The target was an anti-sigma factor antagonist from Pseudonocardiaceae.

Target sequence: MELVITADRSDDAVIVRAKGEVDLGTVAQLTSALDAACDEASPPLAVVADLGGVTFLASSGLSALVRAHERCEDAGTPLRVIVGNRAVLRGFEVTGLDKLLDIREGE

Starting antibody Fv, with heavy (HC) and light (LC) chains each numbered sequentially: VH: QVQLVQSGAEVKKPGASVKVSCKAFGYTFEAFMIHWVRQAPGQGLEWVGWILQLLDLANYAQKFQGRVTMTRDTSISTAYMELSRLRSDDTAVYYCARSLSDSITLLELAYWGQGTMVTVSS VL: DIQMTQSPSSVSASVGDRVTIACRASQSIYDYLNWYQQRPGKAPQLLIYAASNLYSGVPSRFSGSGSGTDFTLTINSLQPEDFATYYCQQDGKKPPTFGGGTKLEIK

Structure prediction before any mutation:
């Protein structure tokens, strides 16, 4: 199982892009990138967790996103999560985390 | 080998509470959701709720909301379901179960505990 | 909540027979449908997941089909150990829900 994380920056956001599978074995990469993004995104910048390339999302990945949400909330920066397919979106919906996190479908 | 071992049968009076345990073996306990499903005698299966272990975040079926609490102790790989204000129609076998995969997109229940009979009688 | 209707509620059959059990969802659940077997006094056991995928160790005489709202479990050439109760369950939308069960009895 492989996960590739890239960081990007736009005029209004620090962007963390994930491609592949997020599980216990790979989640540390996502956690580290989200922590760095939240540290970098001083207001008025937002943090975007772009999971458009994620095909498998374990509960450890959800935990990483909730932690990032809490960290960004404490810093006063918005966090947005982008999902790339129905199965991942469904995972957020069935856990109820779509009510905590700002989840958007990408395109 | 994945195994879920539940606590023994309980007999309770109406108005009491019961706490059922589910000890996990053979896998990384906190990485997987635990579901709780019950079955009244002679009846079908009824989902009670689940818990996301890493987040200590539980979701309950609406009919149990306010009476059920699902928790875990990751140090001993054990999940718990506590049901309060028991009534006679809570008499059932209570099962814990784990999904096939740690993916939240796959919720099929591949591994089941042996069940815990809870009898509520006056 | 999504209602899951199983039919028939019971069926009598002989060893060697072919049996078909239907499961209908009150709204589309795509292919998010699982089948379980429960022998008397035992916990349920997973047979089929995602409508048509045979769980590891399940005999090939079991098969599942369907998508959307209409699903079928088929047992070819019944064996004595197949006399049990069968449940469908959707996991496409919160909360997951079970069908009422189909009891398969020896004729």
């Amino acid at each position: 199982m492989e996960l590739v994380i890239t960081a990007d920056r736009s005029d209004d956001a620090v962007i963390v892009r994930a491609k592949g599978e997020v599980d216990l074995g790979t989640v540390a990469q996502l956690t580290s990138a989200l922590d760095a993004a939240c540290d970098e995104a001083s207001p008025p910048l937002a943090v975007v967790a772009d999971l458009g390339g994620v095909t498998f999302l374990a509960s450890s990945g959800l935990s990483a996103l909730v932690r990032a949400h809490e960290r960004c909330e404490d810093a006063g920066t918005p966090l947005r999560v982008i999902v790339g397919n129905r199965a991942v979106l469904r995972g957020f919906e069935v856990t109820g985390l779509d009510k905590l996190l700002d989840i958007r479908e990408g395109e | 080998q994945v195994q879920l071992v539940q606590s023994g049968a309980e007999v309770k009076k109406p108005g009491a509470s019961v706490k059922v345990s589910c000890k996990a073996f053979g896998y990384t306990f906190e990485a997987f959701m635990i579901h709780w499903v019950r079955q009244a005698p002679g009846q079908g299966l009824e989902w009670v709720g689940w818990i996301l272990q890493l987040l200590d975040l539980a979701n309950y079926a609406q009919k149990f909301q306010g009476r059920v609490t699902m928790t875990r102790d990751t140090s001993i790989s054990t999940a718990y379901m506590e049901l309060s204000r028991l009534r006679s129609d809570d008499t059932a076998v209570y099962y814990c179960a784990r999904s096939l995969s740690d993916s939240i997109t796959l919720l099929e229940l591949a591994y089941w505990g042996q069940g815990t009979m809870v009898t509520v009688s006056s | 909540d999504i209602q899951m209707t199983q039919s028939p509620s019971s069926v009598s059959a002989s060893v060697g027979d072919r049996v078909t059990i239907a499961c209908r969802a009150s709204q589309s659940i795509y292919d998010y449908l699982n089948w379980y077997q429960q022998r008397p006094g035992k916990a349920p056991q997973l047979l089929i997941y995602a409508a048509s995928n045979l769980y590891s160790g399940v005999p090939s005489r079991f098969s599942g089909s369907g998508s959307g709202t209409d699903f079928t479990l088929t047992i070819n050439s019944l064996q004595p150990e197949d006399f049990a109760t069968y449940y469908c369950q959707q996991d496409g939308k919160k909360p997951p829900t079970f069908g009422g069960g189909t009891k398969l009895e020896i004729k």

All structures and outcomes here were computational predictions, and none was confirmed by experiment.

## HC I104P

HC I104P, in CDR-H3, probably impaired binding, going by the prediction. The isoleucine had made a main-chain hydrogen bond with target L57 and packed against target L57, L62 and G91. Proline, which has no amide hydrogen, lost that bond and lay against target A58 and L62, while HC L107 came away from target V94. New hydrogen bonds to target S59 and R67 apparently did not compensate. The starting design remained the reference.

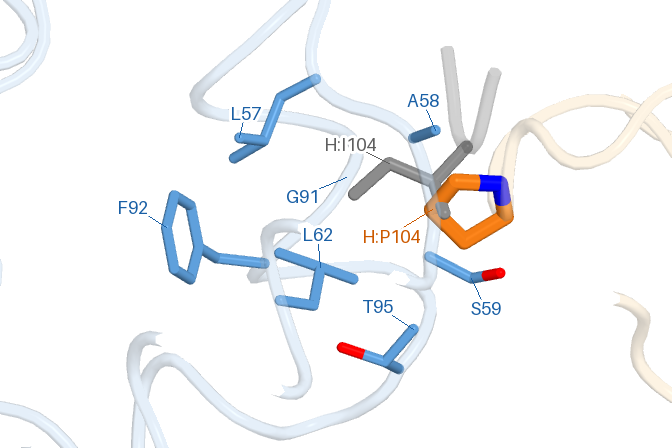
HC I104P near target L57, A58, L62 and G91, with the old side chain in gray, the new one in orange and target residues in blue. These views use one predicted model apiece and draw its polar contacts as dashes; the text goes by what most predictions agree on, which may be fewer bonds.

## LC D91Y

The binder bearing LC D91Y, in CDR-L3, was predicted to underperform the reference. The aspartate had held target R90, a helix residue, through a salt bridge and a hydrogen bond from its own backbone. Tyrosine made no stable contact, perhaps because the ring was too bulky to let the arginine approach the loop. The mutation was dropped.

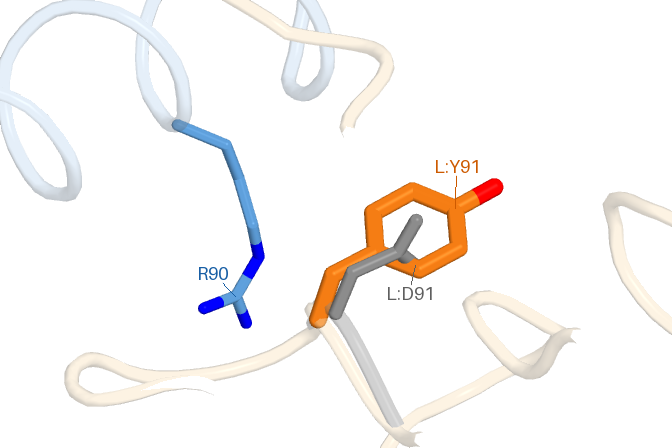
LC D91Y beside target R90.

## LC Y30R/D91I/K94G

For the LC Y30R/D91I/K94G variant, the prediction was about the same binding, and the reference stood. In CDR-L1, LC R30 brought a like charge near target R86, while in CDR-L3, LC G94 gave up the lysine's packing against target V94. LC I91 lost the salt bridge to target R90 but kept the backbone hydrogen bond. That bond may have mattered more than the charge here, although the accompanying mutations blurred the comparison with tyrosine.

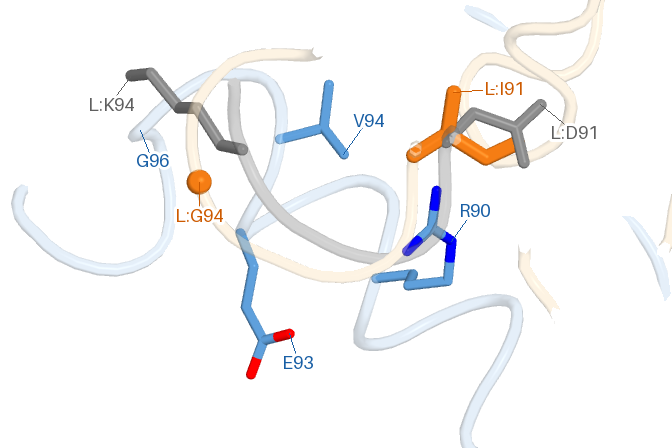
LC D91I/K94G with target R90, E93 and V94.

## LC G92D

LC G92D, in CDR-L3, was predicted to improve binding and became the new reference. Glycine had only grazed target R90 and V94, whereas aspartate formed a salt bridge with target R86. The gain plausibly came from offering a carboxylate to an arginine that already had the positive LC K93 nearby.

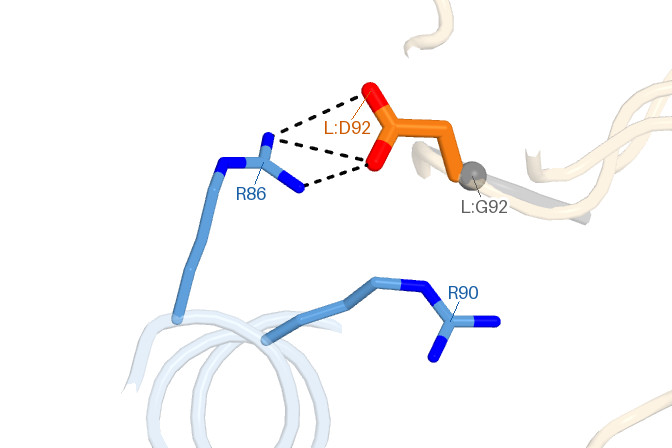
LC G92D with target R86 and R90.

## HC L52I/L107F and LC Y30F

The binder carrying HC L52I/L107F and LC Y30F fell short of the reference in the prediction and was set aside. In CDR-H2, HC L52 had rested against target S59, but isoleucine merely brushed S59 and T95. In CDR-H3, HC F107 lost the leucine's contact with target V94, and LC F30 drew back from target R86. Packing loosened at every mutated site, so no single mutation could be blamed.

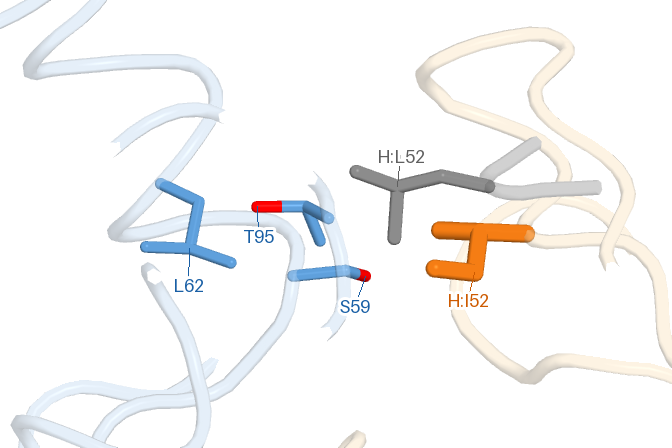
HC L52I among target S59, L62 and T95.

## LC K93I

With LC K93I, in CDR-L3, the upshot was weaker predicted binding, so lysine stayed. The mutation removed a positive charge from beside target R86, which might have been expected to help. However, isoleucine found no lasting contact, and in CDR-H3, HC D102 and HC T105 lost their packing against target F56 and V88, respectively. The cost may have been indirect, since the local contacts did not explain it.

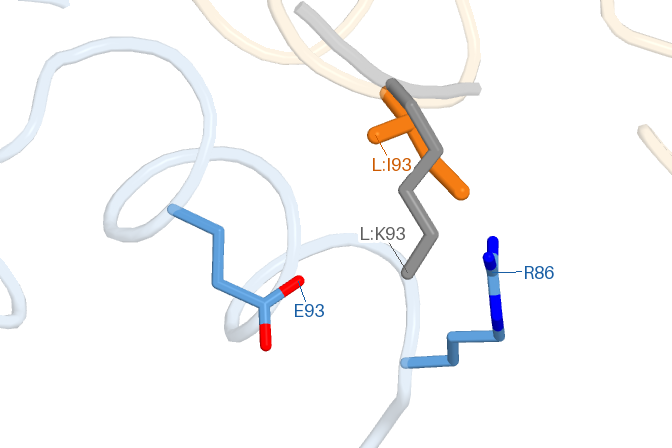
LC K93I with target R86 and E93.

## HC L57I

HC L57I, in CDR-H2, probably made no difference to binding as modelled, and it was not kept. Leucine had packed against target L97, which isoleucine touched only lightly. This hydrophobic contact seemed tolerant of a change in branching.

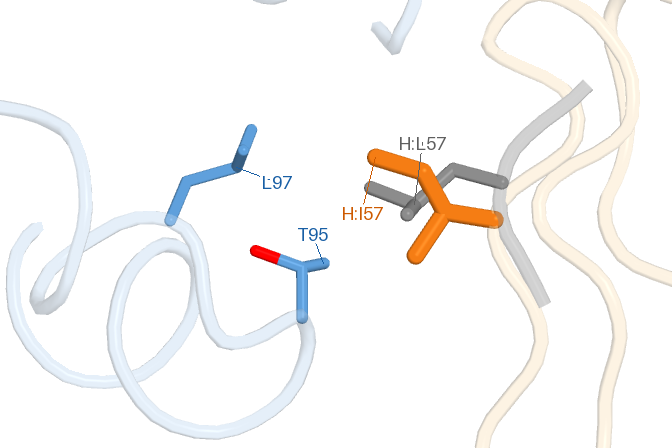
HC L57I near target T95 and L97.

## LC K93Q

The binder bearing LC K93Q was predicted to perform like the reference, which was retained. As with isoleucine, the like charge near target R86 disappeared and no stable contact replaced it, but this time the CDR-H3 packing survived. Removing that charge evidently bought little, and a polar side chain may have been easier to accommodate.

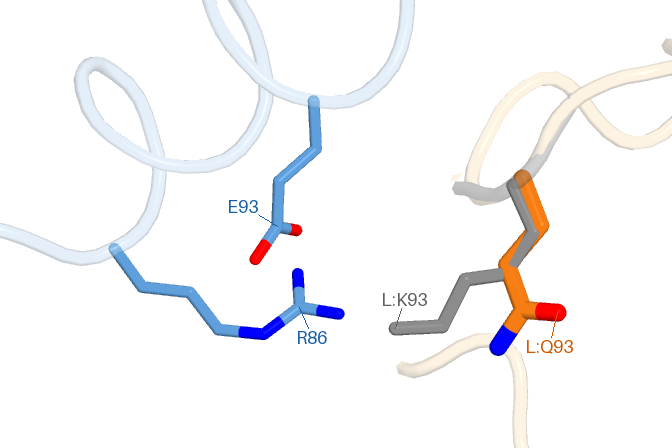
LC K93Q with target R86 and E93.

## HC E30K/S101N and LC K94I

The verdict on HC E30K/S101N with LC K94I was poorer predicted binding, and the reference held. HC position 30, in CDR-H1, skimmed target S59 with either charge. In CDR-H3, HC N101 lost the serine's faint contact with target F56, and HC D102 also left that ring. LC I94 packed more closely against target V94 than lysine had, and HC N59 gained a hydrogen bond to that valine's backbone. The losses around target F56 may have outweighed these gains, but the mutations were not tested separately.

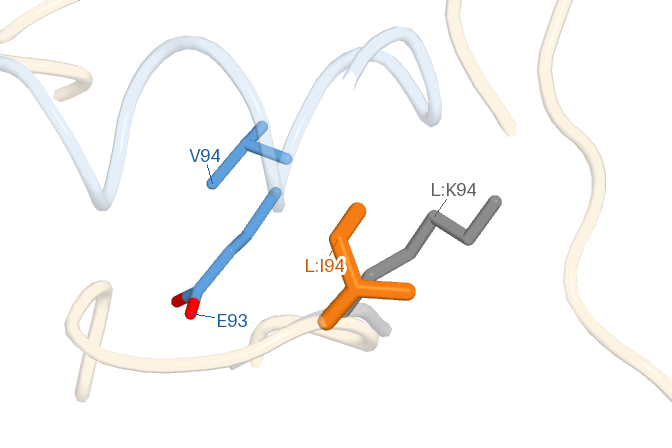
LC K94I beside target E93 and V94.

## HC A31L/L54I/L57I

HC A31L/L54I/L57I was computed to improve binding, and all three mutations entered the reference. In CDR-H2, HC L54 had packed only against target S60, whereas isoleucine covered S59, S60 and S63 along that helix. HC L31, in CDR-H1, kept the alanine's backbone hydrogen bond to target S59, and HC I57 stayed against target L97. Nearby, HC L55 picked up target L62 and HC L52 shifted from target S59 to T95, although HC D102 lost its packing against target F56 and A58.

A closer fit of CDR-H2 against the helices was a plausible cause. HC L57I had been neutral alone, which pointed toward the other mutations or the combination, without singling one out.

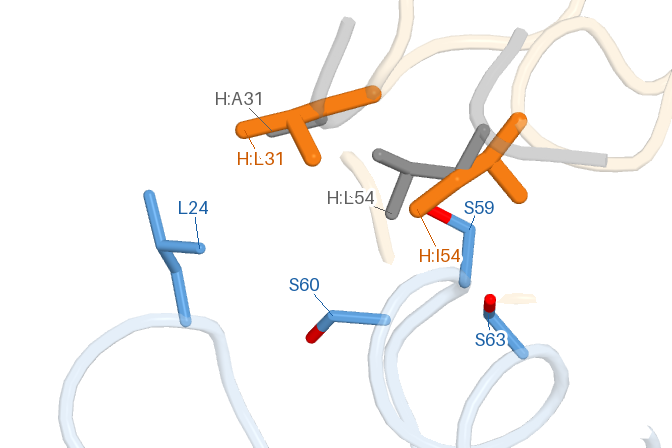
HC A31L/L54I with target L24, S59, S60 and S63.

## HC L55V and LC Y32E/D92L

The binder with HC L55V and LC Y32E/D92L underperformed the reference by a wide predicted margin and was discarded. In CDR-H2, the shorter valine still met target S63 and V66 but no longer reached L62. LC L92 kept a backbone hydrogen bond to target R90 but lost the salt bridges that aspartate by then made with R86 and R90. In CDR-L1, LC E32 traded aromatic packing against target R90 for a salt bridge. That new charge pair apparently could not offset the combined losses.

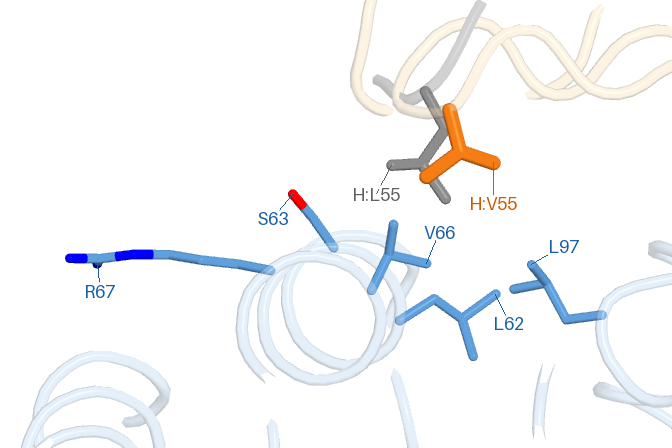
HC L55V near target L62, S63 and V66.

## LC D92G

For the LC D92G reversion, the answer was weaker predicted binding, so aspartate remained. Glycine lost the salt bridges to target R86 and R90, along with the backbone hydrogen bond, leaving only a glancing contact with R90. LC K93 no longer sat close to target R86, but any relief seemed insufficient. This single mutation supported the value of LC D92 in a second background.

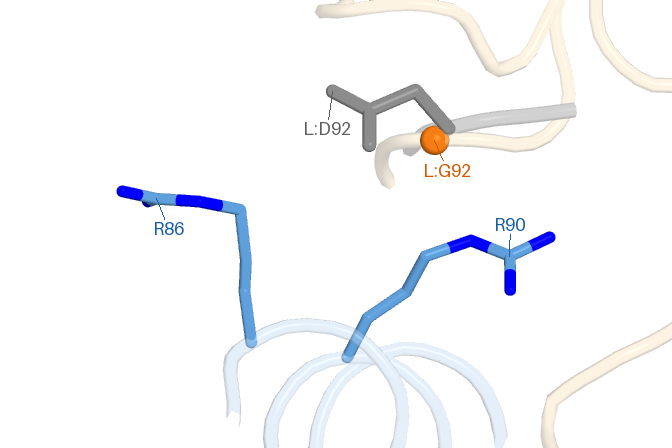
LC D92G with target R86 and R90.

## HC I104P/T105G and LC K93I

HC I104P/T105G with LC K93I probably left binding unchanged, according to the prediction, and was not adopted. Proline again lost the main-chain bond to target L57, but now packed against target S59, L62 and T95, while HC S103 bonded to the target L57 backbone. HC G105 lost the threonine's packing against target A87 but kept its backbone bond to R90. LC I93 scarcely met target R86, and new contacts linked HC M33 to target V94 and LC K94 to the target E93 backbone.

HC I104P and LC K93I had each been unfavorable alone in earlier references. The flexible glycine may have let CDR-H3 settle differently, though its contribution was not isolated.

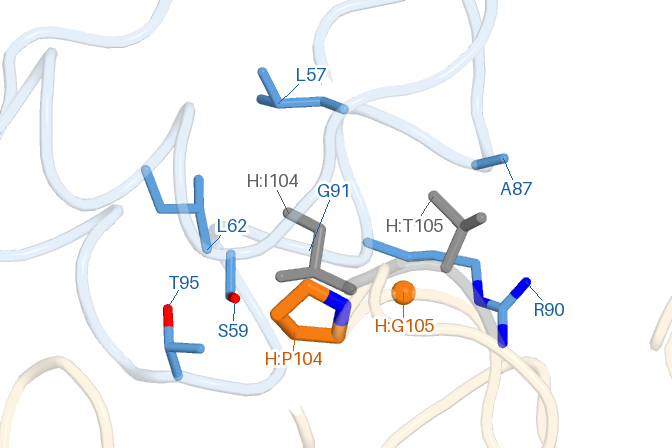
HC I104P/T105G with target L57, S59, L62, A87, R90 and T95.

## LC D91E

The binder bearing LC D91E roughly matched the reference in predicted binding, and aspartate was kept. Glutamate preserved both the salt bridge and the backbone hydrogen bond to target R90, suggesting that there was room for an extra methylene but nothing to gain from it.

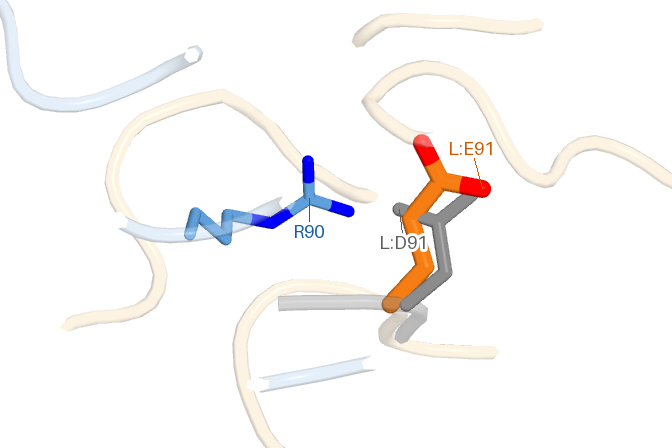
LC D91E beside target R90.

## HC S99N/I104P and LC D91E

The result for HC S99N/I104P with LC D91E was worse predicted binding, leaving the reference in place. HC position 99, in CDR-H3, made no stable target contact as either residue. Proline again exchanged the isoleucine's contacts for packing against target S59, L62 and T95, with HC S103 bonding to the target L57 backbone. LC E91 kept its backbone bond to target R90 but here lacked the salt bridge. Because the same proline contacts had appeared in a neutral variant, they alone could not account for the decline.

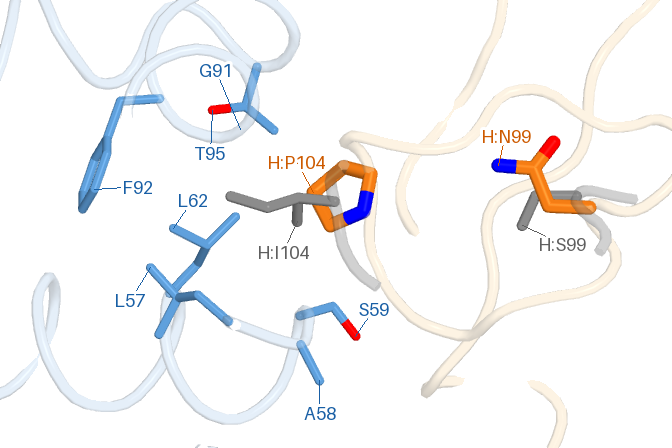
HC S99N/I104P with target L57, S59, L62 and T95.

## The final design

The best design carried HC A31L/L54I/L57I and LC G92D. It was predicted to bind far better than the starting Fv, and its interface was modelled with confidence.

Final sequence: VH: QVQLVQSGAEVKKPGASVKVSCKAFGYTFELFMIHWVRQAPGQGLEWVGWILQILDIANYAQKFQGRVTMTRDTSISTAYMELSRLRSDDTAVYYCARSLSDSITLLELAYWGQGTMVTVSS VL: DIQMTQSPSSVSASVGDRVTIACRASQSIYDYLNWYQQRPGKAPQLLIYAASNLYSGVPSRFSGSGSGTDFTLTINSLQPEDFATYYCQQDDKKPPTFGGGTKLEIK

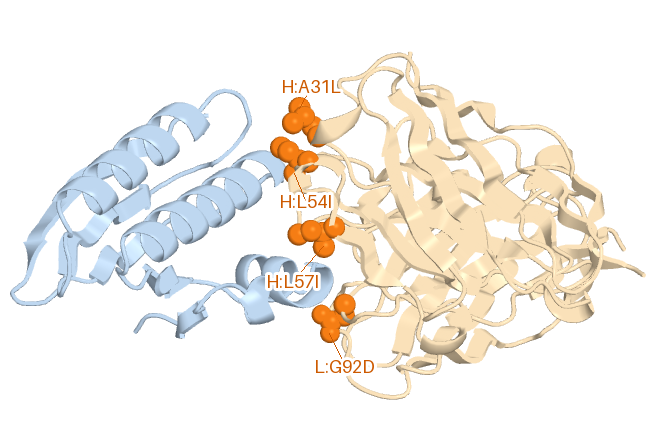
The whole final complex, with the target in pale blue, the binder in pale orange and side chains that differ from the start as orange spheres.

## What the predictions favored

Against the target helices, the predictions favored aliphatic side chains in CDR-H2: HC I54 across target S59, S60 and S63, HC L55 reaching target L62 and V66, and leucine or isoleucine at HC 57 against target L97. HC L52 met target T95, while HC W50 and HC L107 covered target V94. Much of this support came from combined mutations or from contacts alone.

At the target's L57 loop and neighboring S59, they favored backbone hydrogen bonds from HC 31, 102 and 104, with isoleucine at HC 104 adding hydrophobic packing. At target R86 and R90, the clearest preference was for aspartate at LC 92, alongside the tyrosines at LC 30 and 32. LC 91 accepted either acid, and in one combination isoleucine, all of which preserved the backbone bond to target R90.

The predictions argued against removing the acid at LC 92 or placing tyrosine at LC 91 and, less certainly, against shortening HC L55. Proline at HC 104 and isoleucine at LC 93 were also best avoided, having broken even only in a variant that included glycine at HC 105.